# Reading the MyrA interface, one substitution at a time

The target is MyrA, the mycinamicin-resistance protein from *Gordonia*.

Target sequence: MVAARLRVHDAGVLSPVVEATATAVADLCPAGLCPADEQSPLIVDLGGGPGVYLRACLRRAPNARGVVIDLSKACARAAARGEPTTASVVADVWRQIPMRSGSAAVALSVFAPRNIAETARVLRAGGHLVIVAPRPDHLTELVGPLGMLTVGPDKDDRIEAALSPAFDIVDRWVVQEKCTVTAPTIADLVAMGPSAFHHNRAHIDEVADAVAGAHGGSLQITVAVTVTVCRIRGDRPHPSGPDFSV

Starting binder, 64 residues: MKYEEALEALKKYNPEIHSVLDASGYISVFIYLPEYDAFIGIDADGDVVDVYTENEEIKKIFEK

Folding the sequences together gives this model.
Amino acid sequence: MVAARLRVHDAGVLSPVVEATATAVADLCPAGLCPADEQSPLIVDLGGGPGVYLRACLRRAPNARGVVIDLSKACARAAARGEPTTASVVADVWRQIPMRSGSAAVALSVFAPRNIAETARVLRAGGHLVIVAPRPDHLTELVGPLGMLTVGPDKDDRIEAALSPAFDIVDRWVVQEKCTVTAPTIADLVAMGPSAFHHNRAHIDEVADAVAGAHGGSLQITVAVTVTVCRIRGDRPHPSGPDFSV
Amino acid sequence: MKYEEALEALKKYNPEIHSVLDASGYISVFIYLPEYDAFIGIDADGDVVDVYTENEEIKKIFEK
């Protein structure tokens, strides 16, 4: 599964998502909200897998350092390999983020768990959260033929409601691109997900060959995500008044 | 059902927790029960959104 994800990235399928994530983070530093010049800001990639998104961010922020937090030991090893400014930690983001309060300048959640309370805790004052979530039409051309799942149409509203107690949304936009893929890449896209536990690789390859063959050897697919840039609130977001609890 | 509730309900079934490598982004984490060939998909908000199994005992845990 890790190898299939890395091949999908190498094929450029998710390059618009990677570029959008890196651009969102780079735009924070010139605004002075991420003082990257002398303070070595920390970027945490929550559920970051092999660290592809974090690496793209760090290439554009040379004074920054990074940490990937993911459940997978294989992903953690891949994230740490060849990137000296990146640490990796095996942890379940839903239980507790193993980071000090206020230690991160930017948090990333790219196709990953959104533990809003813990993310708010680990972000410093003036810190930002960048969320990248799929749209309902993301990979829609693969849904029927390969039995892939899709998100519901209310995903953006659910994300906004979950953020409201701790974050202000400061920017949001859609990234939507078409990508041409061949049978090996279609097979890797399926093999990245839970289908790899239900089907042997030969079956996945046969279905991918059939899908590509039906379209003249390649298939155009839709890559569609919403990028949401959030700033941690400076005050306590409490509709019932001042919070005196400790 | 939330992720923590699902883990508590499944703890006697030897659950394995996996990060999802899925490019679709629909499931962020899944719980795998290897002895039961069962998969429970958790979305990014911590909700159970998929239960894949032929095992009736596991199915009943997630029935309303």

Every structure and every outcome below is a computer prediction; nothing here has been measured in a laboratory.

## The loops at 26 and 44

What happens when the binder's Y26, in the loop before strand 2, becomes asparagine (Y26N) in the parent, here the starting design?

The candidate comes out level with the parent in the prediction, so the parent stays. Y26 lies against the target's L149, T150 and V151, while N26 keeps only L149. Asparagine is smaller and has no ring, so the lost contact is expected; the level result suggests that this contact counts for little.

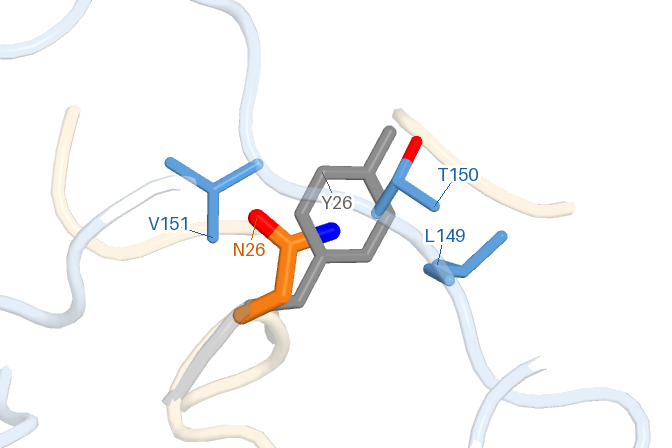
Y26N, with the old side chain in gray, the new one in orange and the target's L149, T150 and V151 in blue. Throughout, dashed lines are the polar contacts of just the one model drawn; the text goes by what most predictions agree on, which may be fewer bonds.

Does a longer, polar side chain help at A44, in the loop after strand 3? The substitution is A44Q.

The model sees no real difference, and the parent is kept. A44 pairs backbone to backbone with the target's R114 and touches its side chain. Q44 keeps both and adds F111 and A112. Elsewhere, the binder's V20 and I27 gain P194, but S28 loses A112 and V29 loses L71. The gains and losses may simply offset each other.

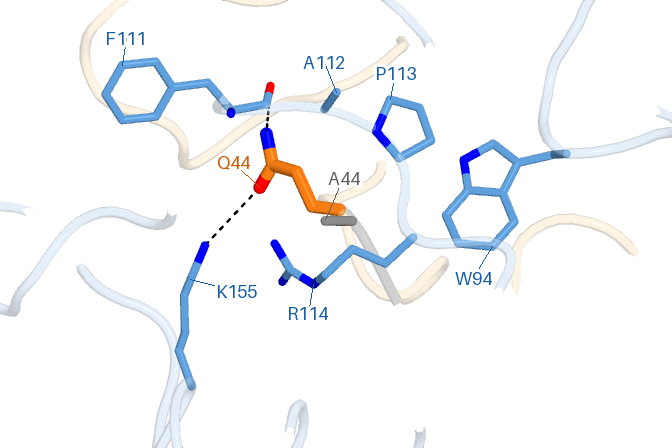
A44Q, shown with the target's W94, F111, A112, P113, R114 and K155.

## Strand 1, its loop and helix 1

Can leucine replace two polar residues at once, H18 on strand 1 and D22 in the loop that follows (H18L/D22L)?

This candidate is less likely to bind, by the model, and is set aside. In the parent, H18 rests against the target's F197, while D22 pairs with M192 through its backbone and touches G193 and P194. The model places neither leucine reliably. Greasy side chains evidently do not secure this edge by themselves, but the two substitutions came together, so the fault cannot be assigned to either.

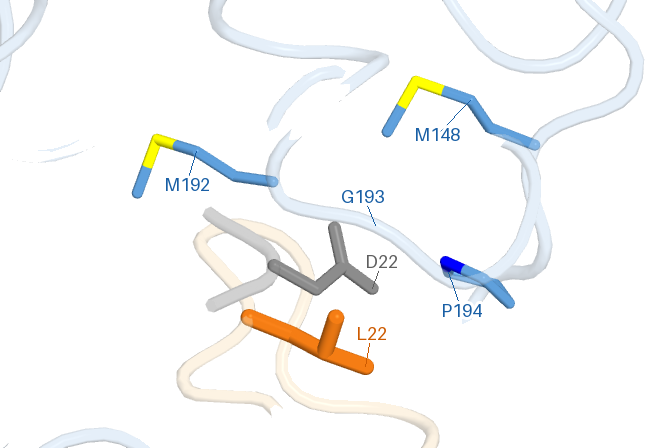
D22L, shown with the target's M148, M192, G193 and P194.

What if E4, on helix 1, is shortened to aspartate (E4D)?

Nothing much: the candidate ranks about even, and the parent carries on. E4 only grazes the target's W94 and R95, and D4 has no lasting contact at all. The binder's I17 also loses L71. Aspartate keeps the negative charge but is shorter, and the contact it gives up was slight to begin with.

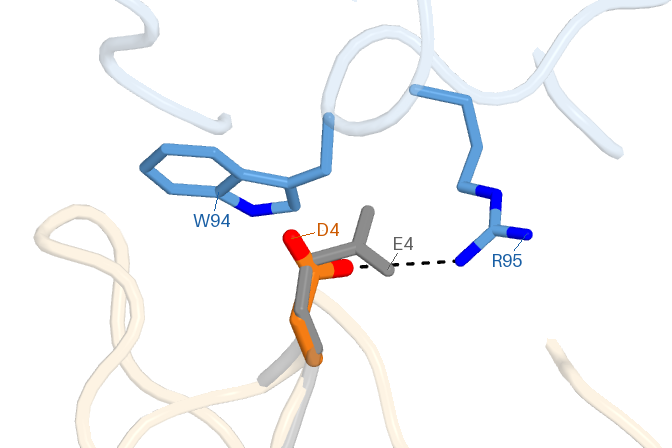
E4D, shown with the target's W94 and R95.

How does the parent respond to L21Y/D43Q, one substitution in the loop after strand 1 and the other on strand 3?

The pair is computed to be strongly unfavorable, and neither substitution is kept. L21 sits against the target's M1, V2, R5 and M192 and pairs with M192 through its backbone; D43 forms salt bridges with K155 and R158. No dependable placement is found for either new residue. Glutamine is neutral and cannot form a salt bridge, which may be part of the loss, though L21Y could be responsible too.

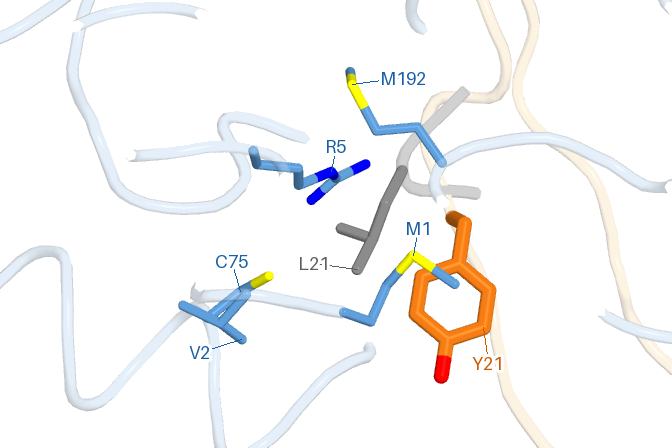
L21Y, shown with the target's M1, V2, R5, C75 and M192.

Would more hydrophobic bulk help at S19 on strand 1 and G25 in the nearby loop (S19L/G25W)?

It is predicted to impair binding, so the parent is unchanged. S19 hydrogen-bonds to the target's D70 and touches L71, while G25 comes only lightly near F111 and P134. The contacts of L19 and W25 cannot be modelled with confidence. A leucine side chain cannot hydrogen-bond to D70, a plausible cost, but the tryptophan's share remains unknown.

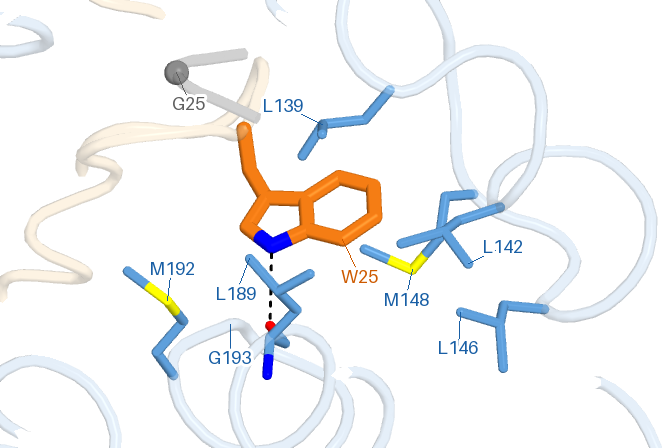
G25W, shown with the target's L139, L142, L146, M148, L189, M192 and G193.

## The loop at 44 and the helix again

A44 returns, this time with an aromatic ring. What does A44F do?

It comes out behind in the prediction, and alanine stays. Yet F44 gains contacts: it keeps the backbone pairing with the target's R114 and reaches F111, A112 and P113 as well. The only listed loss is that between the binder's S28 and A112. These contacts do not explain the drop; they show only that added touching surface is no guarantee.

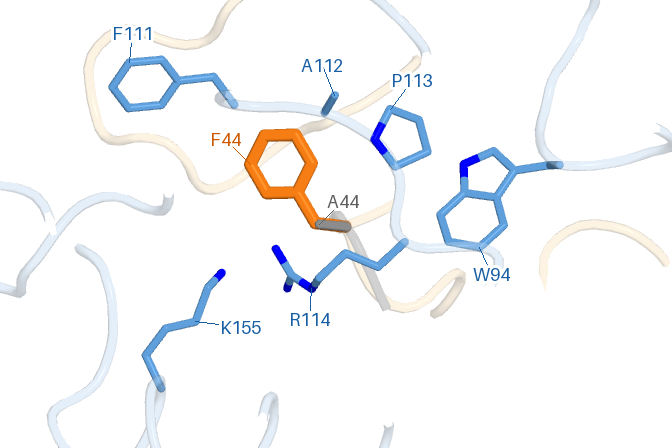
A44F, shown with the target's W94, F111, A112, P113, R114 and K155.

What follows from trimming Y3 on helix 1 to alanine while adding a charge at S24, in the loop after strand 1 (Y3A/S24D)?

By the model, this candidate is far less likely to bind, and the parent survives. Y3 hydrogen-bonds to the target's D92 and lies against D92 and W94. S24 has only faint contact with P134, H138, L139, M148 and L149. Neither new residue settles reliably. Alanine has no ring and no hydroxyl, so it cannot replace what Y3 does, but S24D may also contribute.

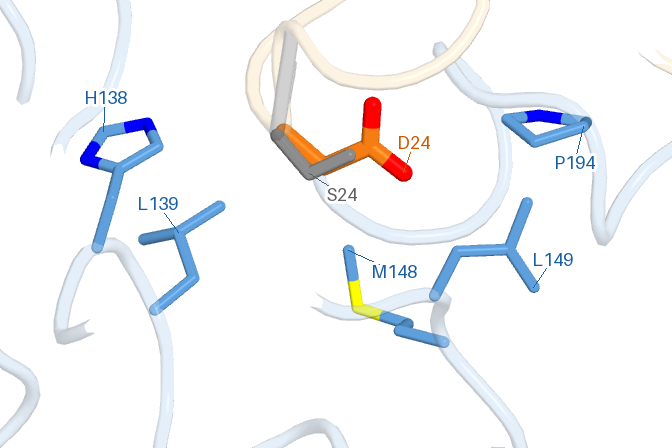
S24D, shown with the target's H138, L139, M148, L149 and P194.

## Strands 2 and 3

Is valine a fair exchange for S28 on strand 2 (S28V)?

The substitution is predicted to improve binding, and the candidate becomes the new parent, carrying V28. S28 touches the target's A112 and P113; V28 holds both and adds W94. The binder's V29 and I42 gain W94 too. A nonpolar side chain probably suits this largely nonpolar patch better than a hydroxyl does.

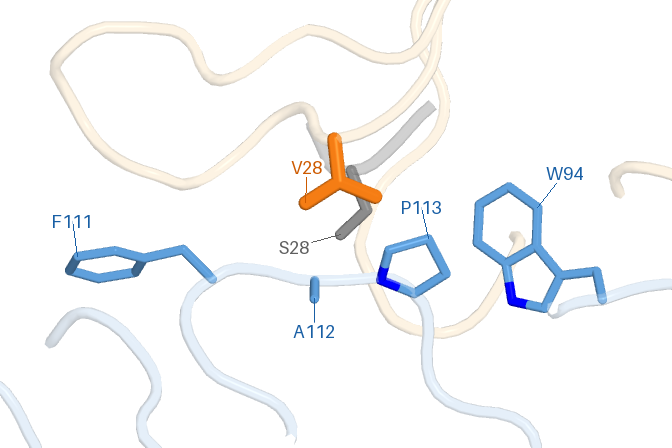
S28V, shown with the target's W94, F111, A112 and P113.

Now Y26N comes back, joined by F39S on strand 3. How does Y26N/F39S fare?

It comes out ahead in the prediction, so N26 and S39 join V28 in the parent. N26 keeps only V151 of the target's L149, T150 and V151. F39 rests against F197 and H198, whereas S39 hydrogen-bonds to H198. The binder's Y32 now touches both of those residues and hydrogen-bonds to the backbone of F197. Y26N alone was neutral in the earlier parent, which hints that F39S matters more, but V28 was absent then, so this is not proof.

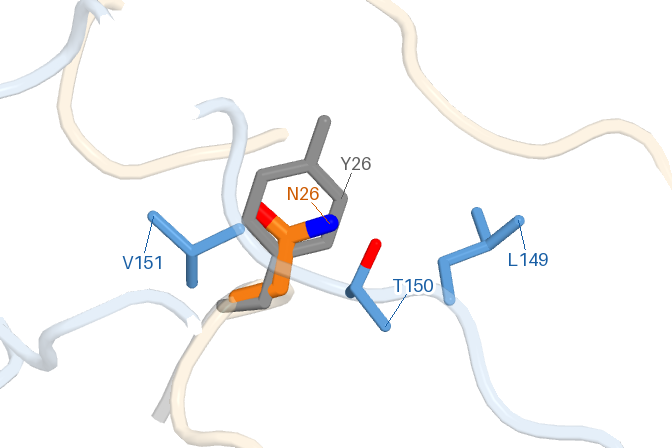
Y26N, shown with the target's L149, T150 and V151.

## The loop from 44 to 46

Could a small hydroxyl at 44 do better than alanine (A44S)?

The model calls it a tie, and A44 remains. S44 keeps the backbone pairing with the target's R114 and adds a hydrogen bond to the backbone of A112. The binder's V20 gains F197 and D45 gains a salt bridge with R158, but V28 loses W94. That lost nonpolar contact may cancel the polar gains.

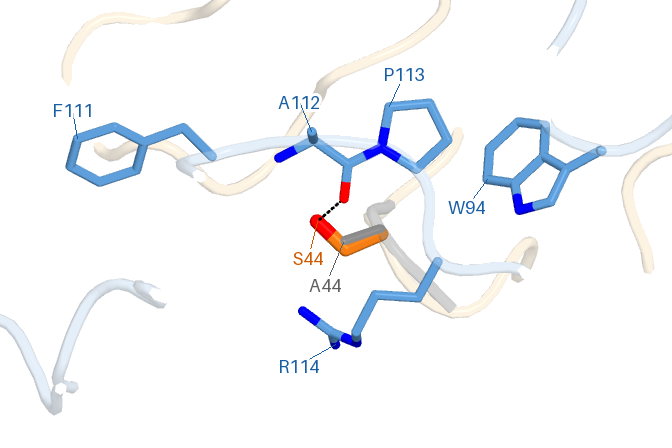
A44S, shown with the target's W94, F111, A112, P113 and R114.

And if position 44 has no side chain beyond hydrogen (A44G)?

Again there is no clear change, and the parent holds. The backbone pairing with the target's R114 persists, while the binder's V28 exchanges W94 for F111. The backbone link does not need alanine's methyl group, which may be why its removal costs so little.

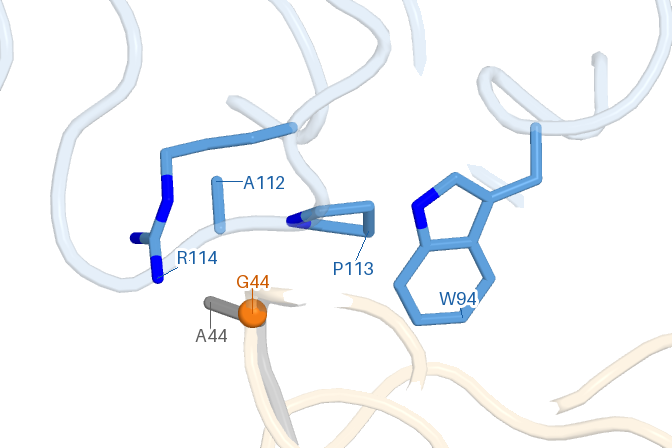
A44G, shown with the target's W94, A112, P113 and R114.

Two positions on, what does a large aromatic do in place of G46 (G46W)?

It is computed to be unfavorable, so glycine stays. G46 scarcely meets the target's W94. W46 touches V93, W94, P113 and R114 and hydrogen-bonds to the backbone of R114; the binder's E4, V20 and V29 also gain contacts. However, V28, V29 and I42 all lose W94. The bulky newcomer may be displacing them from that surface.

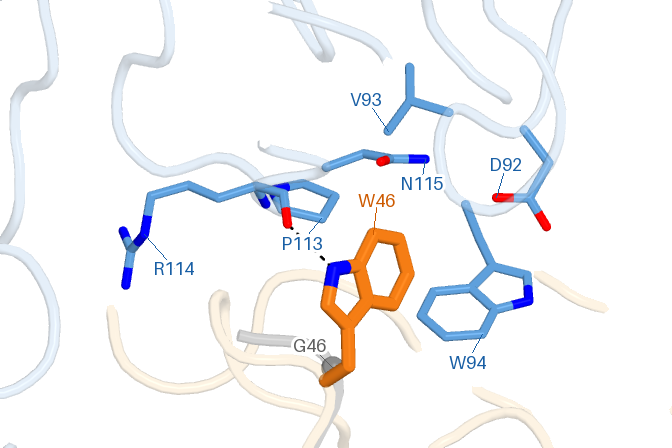
G46W, shown with the target's D92, V93, W94, P113, R114 and N115.

## Strand 3, then strand 2

What becomes of the parent under I42A/D43Y, two neighboring substitutions on strand 3?

Binding is predicted to be badly impaired, and both are dropped. I42 lies against the target's W94, and D43 forms a salt bridge with K155. Neither replacement is placed dependably. Tyrosine lacks aspartate's negative charge and alanine offers less nonpolar surface than isoleucine, so either could hurt; the pair does not say which.

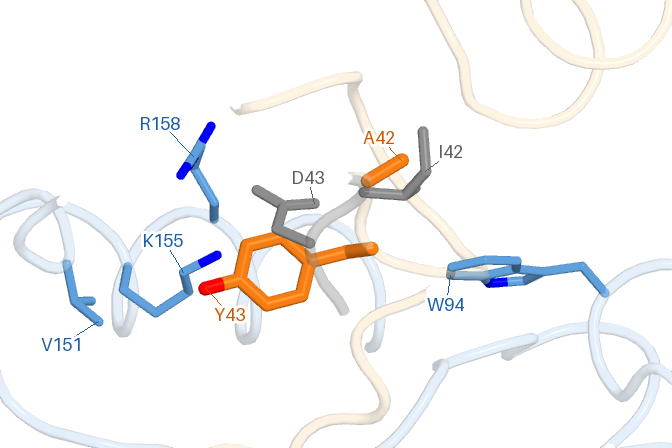
I42A and D43Y, laid onto the earlier design's pose, with the target's W94, V151, K155 and R158.

Can a charged residue take the place of an aromatic one at F30, on strand 2 (F30E)?

Yes: this candidate is more likely to bind, by the model, and E30 is carried forward. F30 touches the target's P194 and F197. E30 keeps P194, touches S195, and hydrogen-bonds to both its backbone and its side chain. The binder's L21, V28 and Y32 gain contacts, while H18, V20 and D22 each lose one. A polar side chain can bond with S195 where phenylalanine's cannot, a likely advantage.

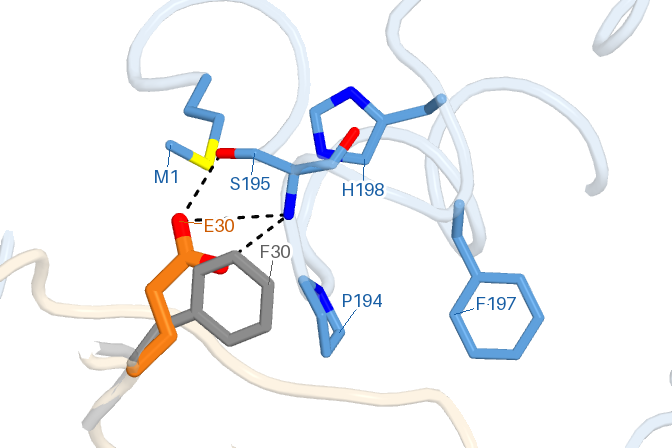
F30E, shown with the target's M1, P194, S195, F197 and H198.

## Strand 1, strand 4 and the loop at 23

Do two conservative swaps matter, I17L on strand 1 and D50N on strand 4?

Together they leave the prediction about where it was, and the parent is retained. L17 still rests against the target's L71, as I17 does. D50 touches L149, but N50 only skims it, and the binder's S24 loses a hydrogen bond to L149's backbone. Leucine is as nonpolar as isoleucine, which fits the unchanged contact with L71.

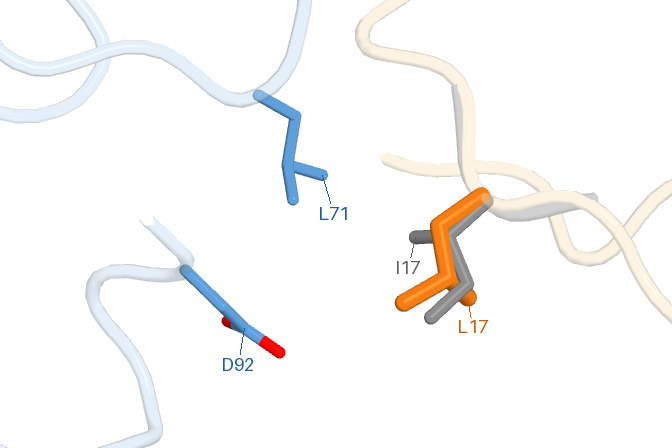
I17L, shown with the target's L71 and D92.

Finally, does A23, in the loop after strand 1, gain from becoming threonine (A23T)?

The candidate performs on a par with the parent, which therefore stands. A23 touches the target's M148; T23 adds L139 and L142. The binder's V20 and D22 gain P194, and Y52 gains A196. Against that, S39 loses hydrogen bonds to the backbones of S195 and A196, and A44 loses its side-chain contact with R114. Lost polar links may offset the new nonpolar ones.

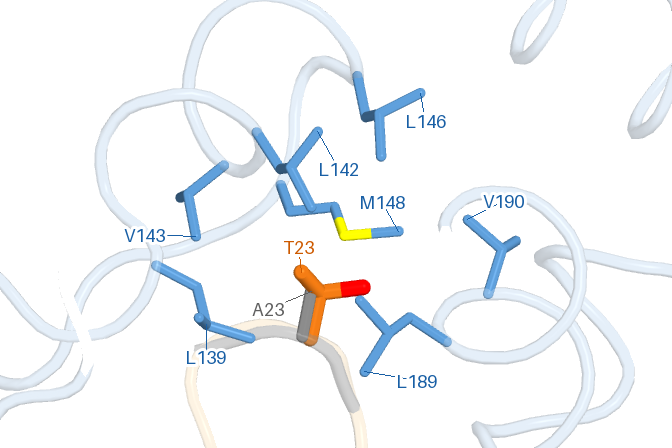
A23T, shown with the target's L139, L142, V143, L146, M148, L189 and V190.

The best design overall is the parent from F30E, which carries Y26N/S28V/F30E/F39S and is predicted to bind far better than the starting design.

Final binder sequence: MKYEEALEALKKYNPEIHSVLDASGNIVVEIYLPEYDASIGIDADGDVVDVYTENEEIKKIFEK

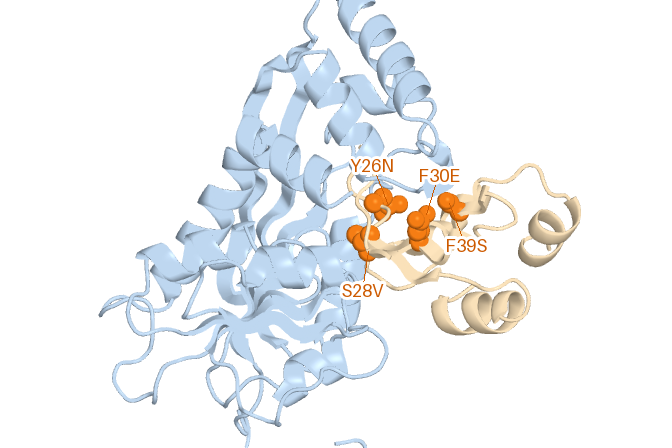
The whole final complex, with the target in pale blue, the binder in pale orange and the side chains that differ from the start as orange spheres.

## What this target wants from a binder

Around the target's W94, A112 and P113, the predictions favor nonpolar strand residues: valine at 28, supported by V29 and I42. Contact with W94 is not enough by itself, since G46W gains it and still falls behind. Glycine is the safer choice at 46.

Near S195, they favor a polar side chain at 30, where glutamate replaces phenylalanine to advantage. Serine at 39 looks promising for the same region, though it was tried only alongside Y26N.

The target's basic K155 and R158 call for an acid at 43. Both candidates without D43 fall far behind, but each carried a second substitution. Y3, which meets D92 and W94, and S19, which meets D70, also look worth keeping, with the same caution.

Position 44 works mainly through its backbone pairing with R114. Alanine, glycine, serine and glutamine rank alike there; phenylalanine is best avoided. Aspartate at 4, asparagine at 26 and threonine at 23 are tolerated, as is leucine at 17 when paired with N50.

The doubled losses at 18 with 22, 21 with 43, 19 with 25, and 3 with 24 advise leaving those positions alone until each substitution is tested separately. The broader lesson is to match the local chemistry of the target rather than to add bulk or count contacts.